Reading the interface of a nanobody, change by change

The starting design is a 125-residue nanobody, modelled against a helix and the neighbouring strands and loops of diaminohydroxyphosphoribosylaminopyrimidine deaminase/5-amino-6-(5-phosphoribosylamino)uracil reductase from Actinomycetes. Every structure and binding effect described here is computed, and none is measured.

Target sequence: MSGPTGADRRWLNAAIELSRHSPPAPDRYAVGALVVGGDGTVLATGYTGEADPRDHAEEAALAKLAGRSGPDLSHATIYSSLEPCTTRASRLASCTGLILAAGIRRVVLALREPLVFADCHGVETLRRGGVEVVEIGDLAPSVRRINAHVLDDRRRPPDGAAG

Starting design: QVQLVESGGGVVQPGRSLRLSCAASGSVFDILITGWYRQAPGKQRELVASILVSKDRTNYADSVKGRFTISRDNSKNTMYLQMNSLKPEDTAVYYCYALQYVRTPSGKITLEFYWGQGTQVTVSS

Computed backbone of the complex, before any changes:
Amino acid sequence: MSGPTGADRRWLNAAIELSRHSPPAPDRYAVGALVVGGDGTVLATGYTGEADPRDHAEEAALAKLAGRSGPDLSHATIYSSLEPCTTRASRLASCTGLILAAGIRRVVLALREPLVFADCHGVETLRRGGVEVVEIGDLAPSVRRINAHVLDDRRRPPDGAAG
Amino acid sequence: QVQLVESGGGVVQPGRSLRLSCAASGSVFDILITGWYRQAPGKQRELVASILVSKDRTNYADSVKGRFTISRDNSKNTMYLQMNSLKPEDTAVYYCYALQYVRTPSGKITLEFYWGQGTQVTVSS
């Protein structure tokens, strides 16, 4: 069982930095992700809306590694500024599903989704799938500031939690 | 790896302007993101402005939007921060930084933060 390392903190900070450049959208989190191999090689990066307006950061990063010749990800870590999603209305697979299917066994994140209800349990779903989840919670305030457009309850309708 | 040196700090009155420079040397290629952070006494470093290099896309902290402008002059390997309408709360040490892909001696590609030494900006009457 391993906690966060100095390298984990550095790569999560890189993911957070990348998230700042997600195209703006009033009802969507700005998220950044890195996939790093067991030897410390940065294999892919991704950010919300990178290639397709509907892309999540994890999806964008993992798509770059897909295919028959893709690297073995069983010793890789994915760094995500925000907890990976468990459900998506517009996609066949969630980000947690993609991470599990990729064979990734370690996830590092800064912020759990603050408005999570019973249907959004990314950390629990990953852990049940045998994935180690490491939270670097002192980086969460930066992620909250980047995502104030979603998290500010004065800008959301009272019944308007988006699905 | 890139080496970064800031200049242009100083003491100015509120409402005035300064332009900071960040000269890059060494390996200046493969920079993913570059920009400016600042740190006031007793506070943590905070983002001021950054550029996603491949898209030339800028990002600004809310506290500086409309007053500060980040830019680059690639012919000089220099990044600038134009700071207009300065306020006392802008007083801080300003650091330029780069998030850069770096090849290790073993041939692996990693991603690293590199920082300048900082330049002091003081806004007071």

Numbering runs sequentially along each chain and follows no antibody scheme. The binder's CDR1, CDR2 and framework gather around Glu17, Leu18, Arg20 and His21 of the target's helix. CDR3 covers the earlier turns, from Arg10 to Glu17, and reaches the target loop running from Asp39 to Val42.

1. What does R57N do in CDR2, where the binder's Arg57 rests against the target's His21 and makes hydrogen bonds involving both backbones? Predicted affinity rises, and the change is carried forward. Asn57 gives up the packing but still hydrogen-bonds to His21, through its backbone as well as its side chain. A short amide may supply the polar contact with less flexibility to lose than arginine.

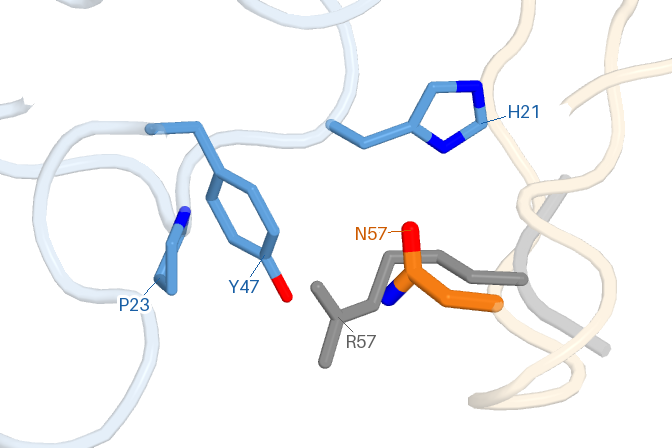
R57N is shown near the target's His21, Pro23 and Tyr47, with the old side chain gray, the new one orange and target residues blue. The close-ups each come from a single predicted structure, whose polar contacts are dashed; the discussion ignores those that don't recur across predictions.

2. How does Y97P fare, given that the binder's Tyr97, at the base of CDR3, lies against the target's Glu17 and hydrogen-bonds to it? It ranks far lower than the best design so far, with no reliable placement on the target. Proline offers neither the aromatic ring nor the hydroxyl, and it may also distort the strand leading into CDR3.

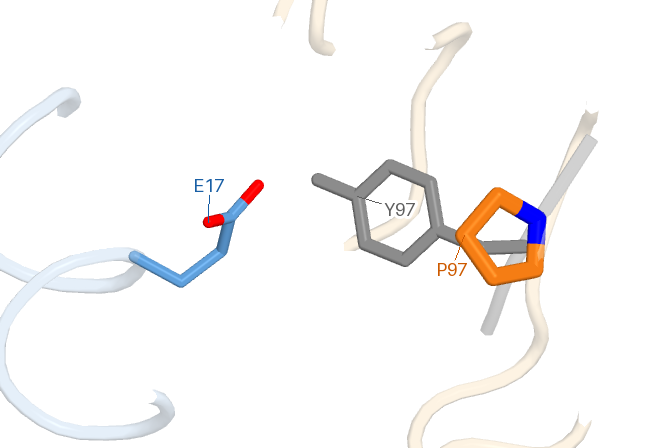
Y97P is laid onto the earlier design's pose beside the target's Glu17.

3. What happens with I33T/L52F, when the binder's Ile33 in CDR1 touches the target's Glu17 and Leu18, and Leu52 in CDR2 touches His21 and Tyr47? Predicted affinity falls sharply, and the binding arrangement becomes uncertain. Threonine may provide too little nonpolar surface, or phenylalanine too much bulk, but this candidate cannot separate the two.

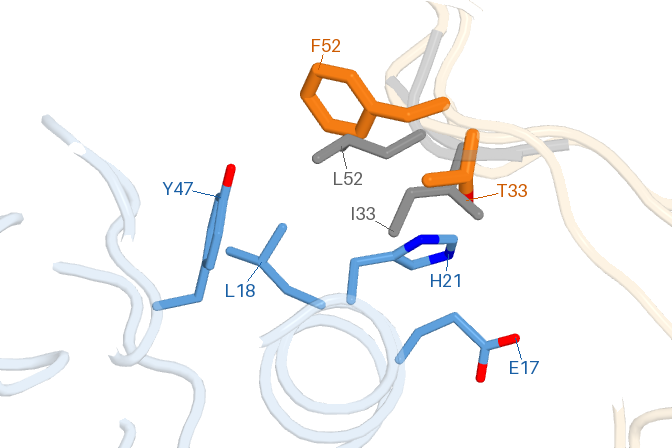
I33T/L52F is overlaid on the earlier pose with the target's Glu17, Leu18, His21 and Tyr47.

4. And I33M/L52Q, which places longer, more flexible side chains against that same patch of Glu17, Leu18, His21 and Tyr47? This candidate also ranks far lower and has no trustworthy pose. Both changes remove a compact, branched hydrocarbon, so a poorer fit is plausible at either site.

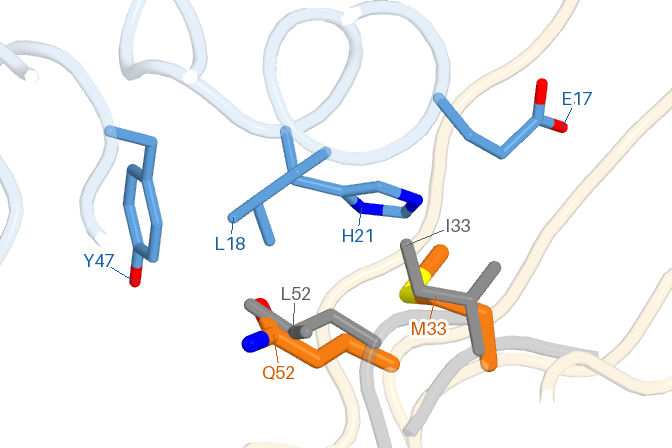
I33M/L52Q appears on the earlier pose among the target's Glu17, Leu18, His21 and Tyr47.

5. What comes of L111K in CDR3, where the binder's Leu111 now only grazes the target's Trp11, Ala14, Leu34 and Val42? The result is a steep fall in predicted affinity, without a settled position for the binder. Those neighbours are largely nonpolar, so lysine probably brings a charge where nothing can compensate for it. Even a light contact can restrict the chemistry at a position.

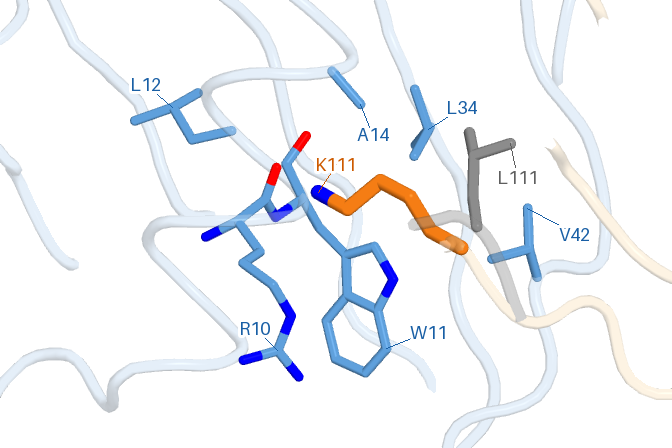
L111K is set onto the earlier pose near the target's Trp11, Ala14, Leu34 and Val42.

6. How does F113L compare, with leucine replacing the CDR3 ring that sits on the target's Asn13 and Ala14? It ranks much lower. Leu113 makes no lasting contact with the target, and although the binder's Leu111 now leans on Trp11, Tyr97 stops packing against Glu17. Nonpolar character alone seems insufficient here, and the ring's breadth may be needed to reach the helix.

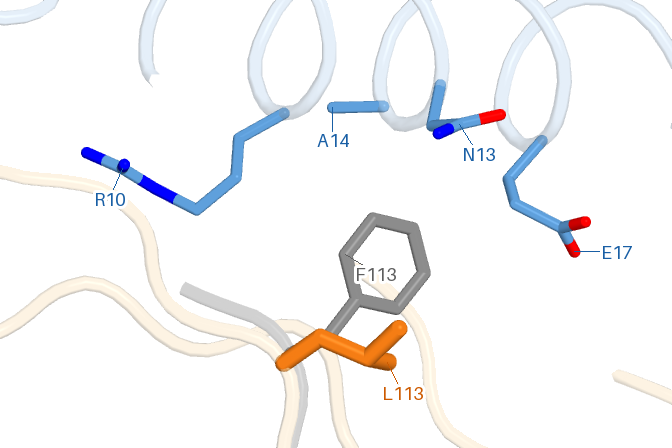
F113L is shown with the target's Arg10, Asn13, Ala14 and Glu17.

7. What about I33L alone, exchanging the binder's isoleucine for its isomer against the target's Glu17 and Leu18? Predicted affinity falls a long way, and the pose is no longer dependable. Size and hydrophobicity hardly differ, which points to shape: isoleucine branches nearer the backbone and may fill this space as leucine cannot.

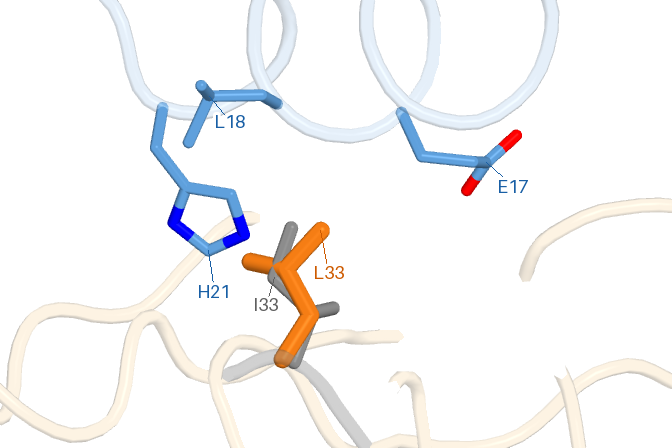
I33L is shown beside the target's Glu17, Leu18 and His21.

8. What follows from Y97R, which puts a positive charge where the binder's tyrosine packs and hydrogen-bonds against the target's Glu17? The candidate ranks far lower, with its placement in doubt. A salt bridge is conceivable, but opposite charges also need suitable geometry. As with proline, the loss of tyrosine's rigid ring and well-placed hydroxyl is a likely cause.

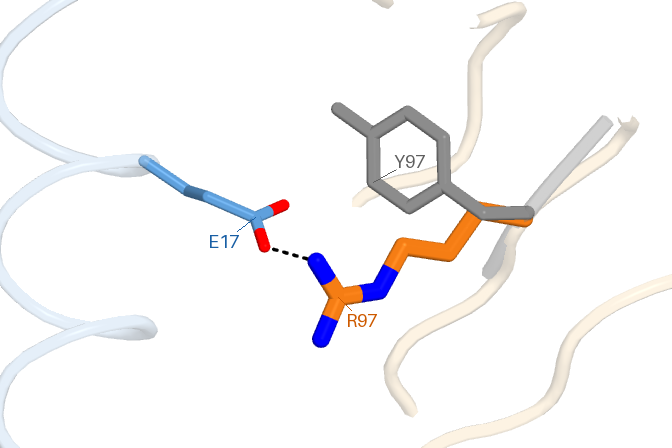
Y97R is shown next to the target's Glu17.

9. Where does D30N/N59Y lead, when the binder's Asp30 in CDR1 has no regular target partner and Asn59 in CDR2 rests on Arg20? This candidate ranks higher, and both changes join R57N in the best design so far. Asn30 still makes no steady contact, while Tyr59 lies against Arg20. The binder's Tyr37 loses a hydrogen bond to Arg20, and Asn57 loses its backbone bond to His21. An aromatic face suits arginine and could outweigh those losses, though removing the charge of Asp30 may also contribute.

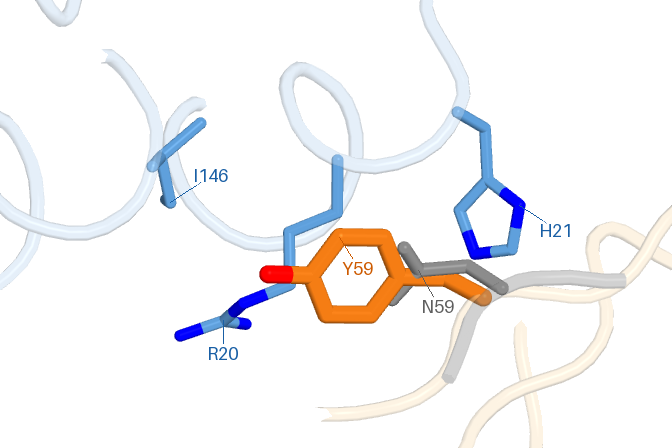
N59Y is shown with the target's Arg20, His21 and Ile146.

10. What is the effect of L52Q/Y97K, replacing the binder's leucine against His21 and Tyr47 along with its tyrosine against Glu17? Predicted affinity falls heavily, and no convincing pose emerges. Lysine, like arginine, may be a poor stand-in for the ring, but the simultaneous polar change at position 52 leaves the cause unresolved.

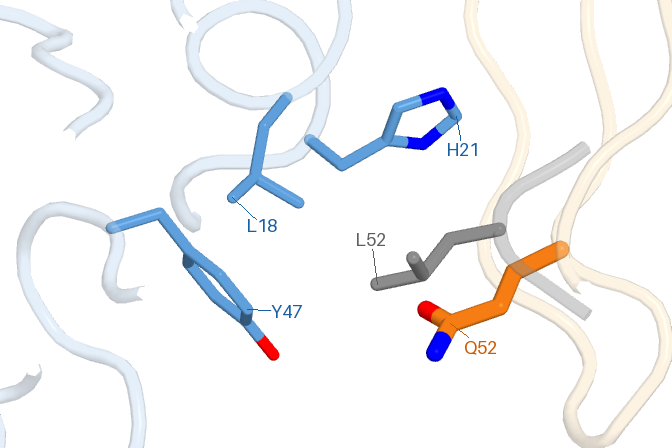
L52Q is superimposed on the earlier pose near the target's Leu18, His21 and Tyr47.

11. How does I33L/L52M do, keeping both binder positions nonpolar where Ile33 meets Glu17 and Leu18 and Leu52 meets His21 and Tyr47? It ranks far below the best design so far. Leu33 touches Glu17 and His21 but misses Leu18, Met52 keeps the old partners, and Tyr97 no longer packs on Glu17. The earlier result for I33L alone makes that change a suspect, while methionine's own effect remains unknown.

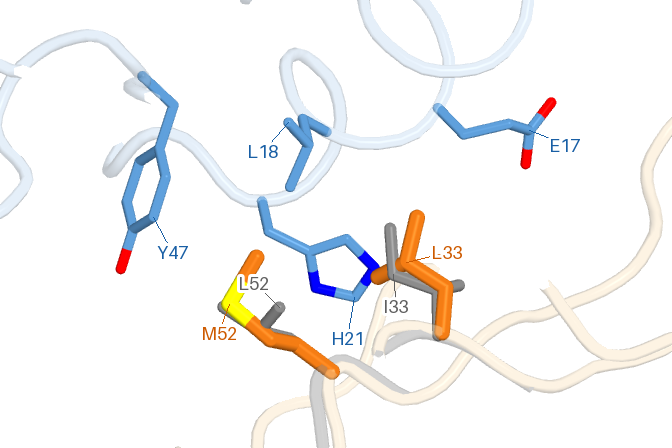
I33L/L52M is shown among the target's Glu17, Leu18, His21 and Tyr47.

12. What does Y101W/K108N bring to CDR3, where the binder's Tyr101 touches the target's Val42 and Lys108 touches Asp39? Predicted affinity rises, and both changes are kept. Trp101 spans Val42 and Thr45. Asn108 nestles against Asp39 and Thr41, hydrogen-bonding to the backbone of Asp39 and to Thr41, and the binder's Thr110 gains a hydrogen bond to Trp11. A broader ring and a short amide plausibly fit this edge of the site more closely, although neither is tested alone.

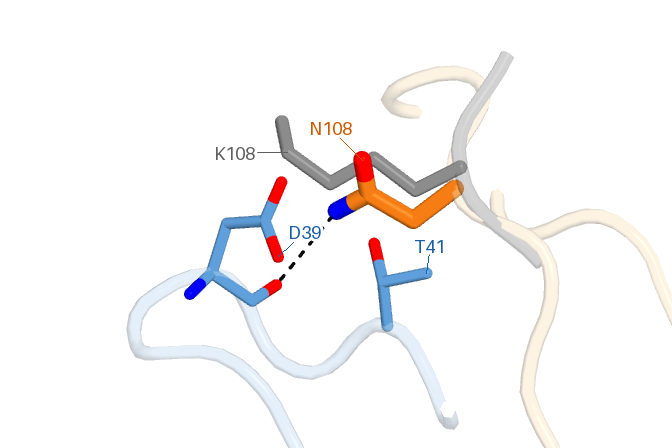
K108N is shown beside the target's Asp39 and Thr41.

13. What happens with F113N, now that the binder's Phe113 stretches across the target's Arg10, Asn13, Ala14 and Glu17? The candidate ranks far lower and lacks a well-defined pose. Asparagine could in principle bond to the polar neighbours, but like leucine it lacks the wide, flat surface that appears to matter on this part of the helix.

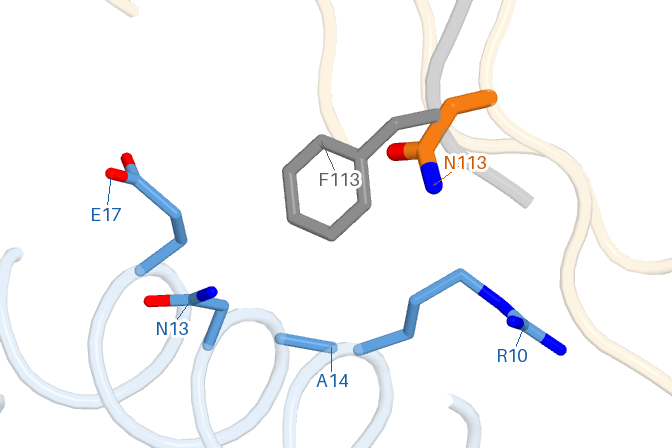
F113N is shown with the target's Arg10, Asn13, Ala14 and Glu17.

14. What does T110G do in CDR3, where the binder's Thr110 hydrogen-bonds to the target's Trp11 and to the backbone of Gly40? Predicted affinity falls, though less steeply than in the earlier losses. Gly110 merely brushes Trp11 and Val42, and the binder's Asn108 stops packing against Asp39. Removing the hydroxyl probably costs those bonds, and glycine's flexibility may loosen the neighbouring stretch.

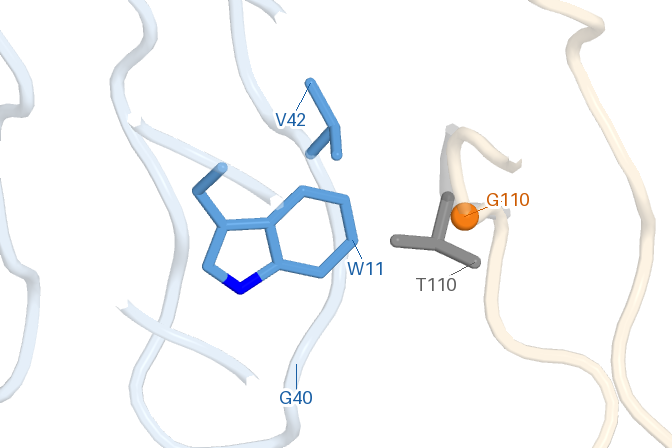
T110G is shown near the target's Trp11, Gly40 and Val42.

15. How does I33K/S50K fare, with lysines replacing the binder's Ile33, against Glu17 and Leu18, and Ser50, the CDR2 residue hydrogen-bonded to His21? It ranks much lower, and the model cannot place it with confidence. Despite the nearby glutamate, long charged side chains probably crowd a close-fitting region. Their separate effects cannot be told apart.

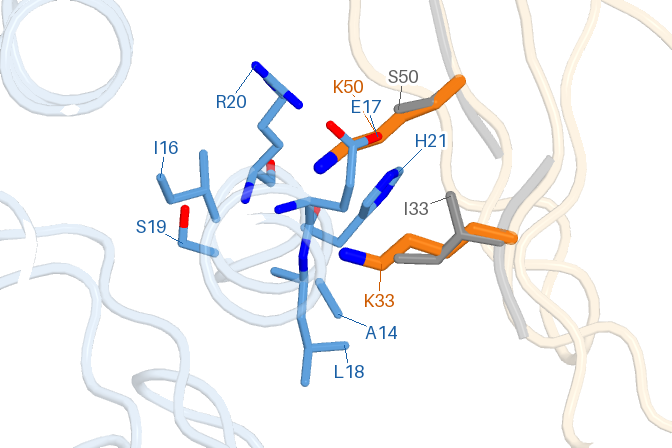
I33K/S50K is laid onto the earlier pose along the target's helix, including Glu17, Leu18 and His21.

16. What of I51Q/Y97N, changing the binder's Ile51 in CDR2, which scarcely reaches His21, together with Tyr97 and its hold on Glu17? A large fall in predicted affinity follows, again without a dependable pose. Asparagine may be too short to stand in for tyrosine, consistent with the other results at that position, but Gln51 could also disturb the nanobody's own packing.

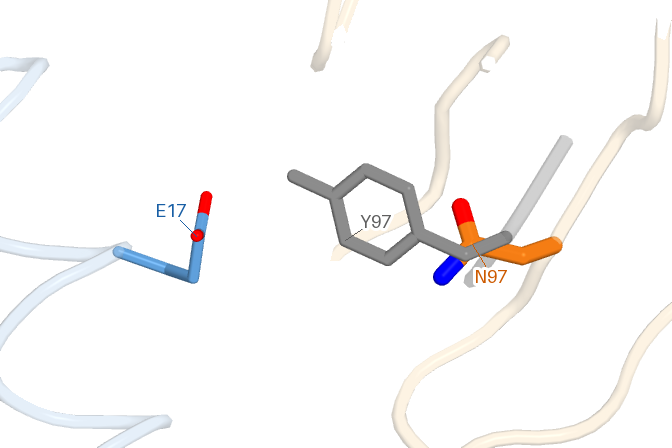
Y97N is shown next to the target's Glu17.

17. What results from E112Y in CDR3, where the binder's Glu112 lies against the target's Arg10 and forms a salt bridge with it? This candidate ranks far lower, and its position on the target is uncertain. Tyrosine can sit against arginine, as Tyr59 does, but it cannot supply the negative charge that this site seems to favor.

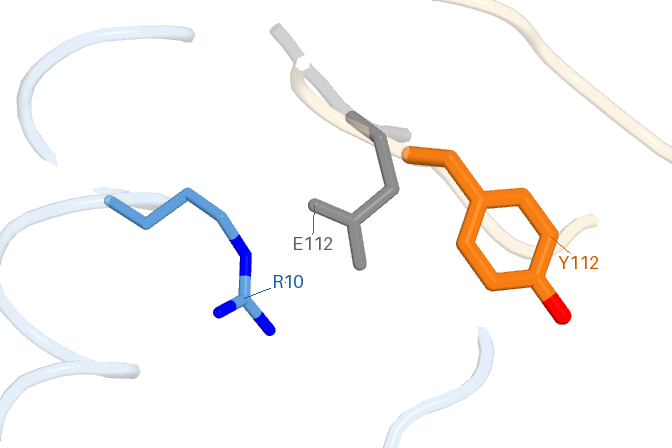
E112Y is shown beside the target's Arg10.

The best design overall is candidate 12, carrying D30N/R57N/N59Y/Y101W/K108N. It ranks far higher than the starting design, and its interface is predicted with confidence.

Final design: QVQLVESGGGVVQPGRSLRLSCAASGSVFNILITGWYRQAPGKQRELVASILVSKDNTYYADSVKGRFTISRDNSKNTMYLQMNSLKPEDTAVYYCYALQWVRTPSGNITLEFYWGQGTQVTVSS

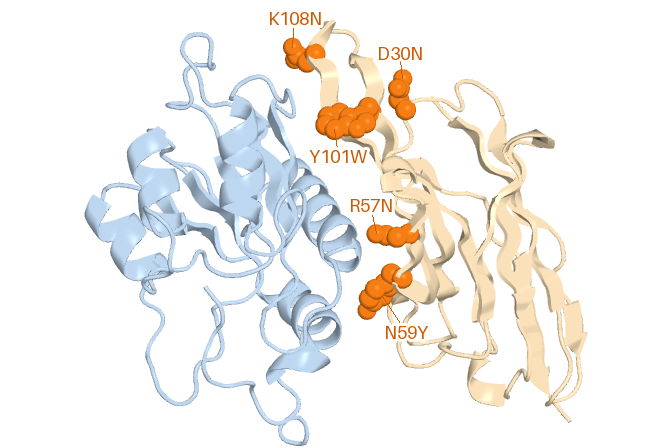
The whole final complex shows the target in pale blue and the binder in pale orange, with side chains that differ from the start as orange spheres.

Against this target, the predictions favor a close fit along the helix. The binder's Ile33 supplies a branched nonpolar shape against Glu17 and Leu18, Tyr97 offers a ring and hydroxyl to Glu17, and Phe113 spreads an aromatic face over the earlier turns. Glu112 provides the negative charge for Arg10. The target's His21 takes hydrogen bonds from short polar side chains, Ser50 and Asn57, with Leu52 packed alongside, although positions 50 and 52 are changed only in pairs.

Toward the edges, the favored design has aromatic residues at binder positions 59 and 101, against the target's Arg20 and its Val42 and Thr45, and an amide at 108 for the Asp39 loop. Each of these arrives with another change, so its individual worth is uncertain. Thr110 is favored for its hydroxyl, and position 111 appears to need a nonpolar side chain. The predictions argue against giving up the rings at 97 and 113, reshaping Ile33 even conservatively, removing the charge at 112, or putting lysine into the nonpolar patch around 111.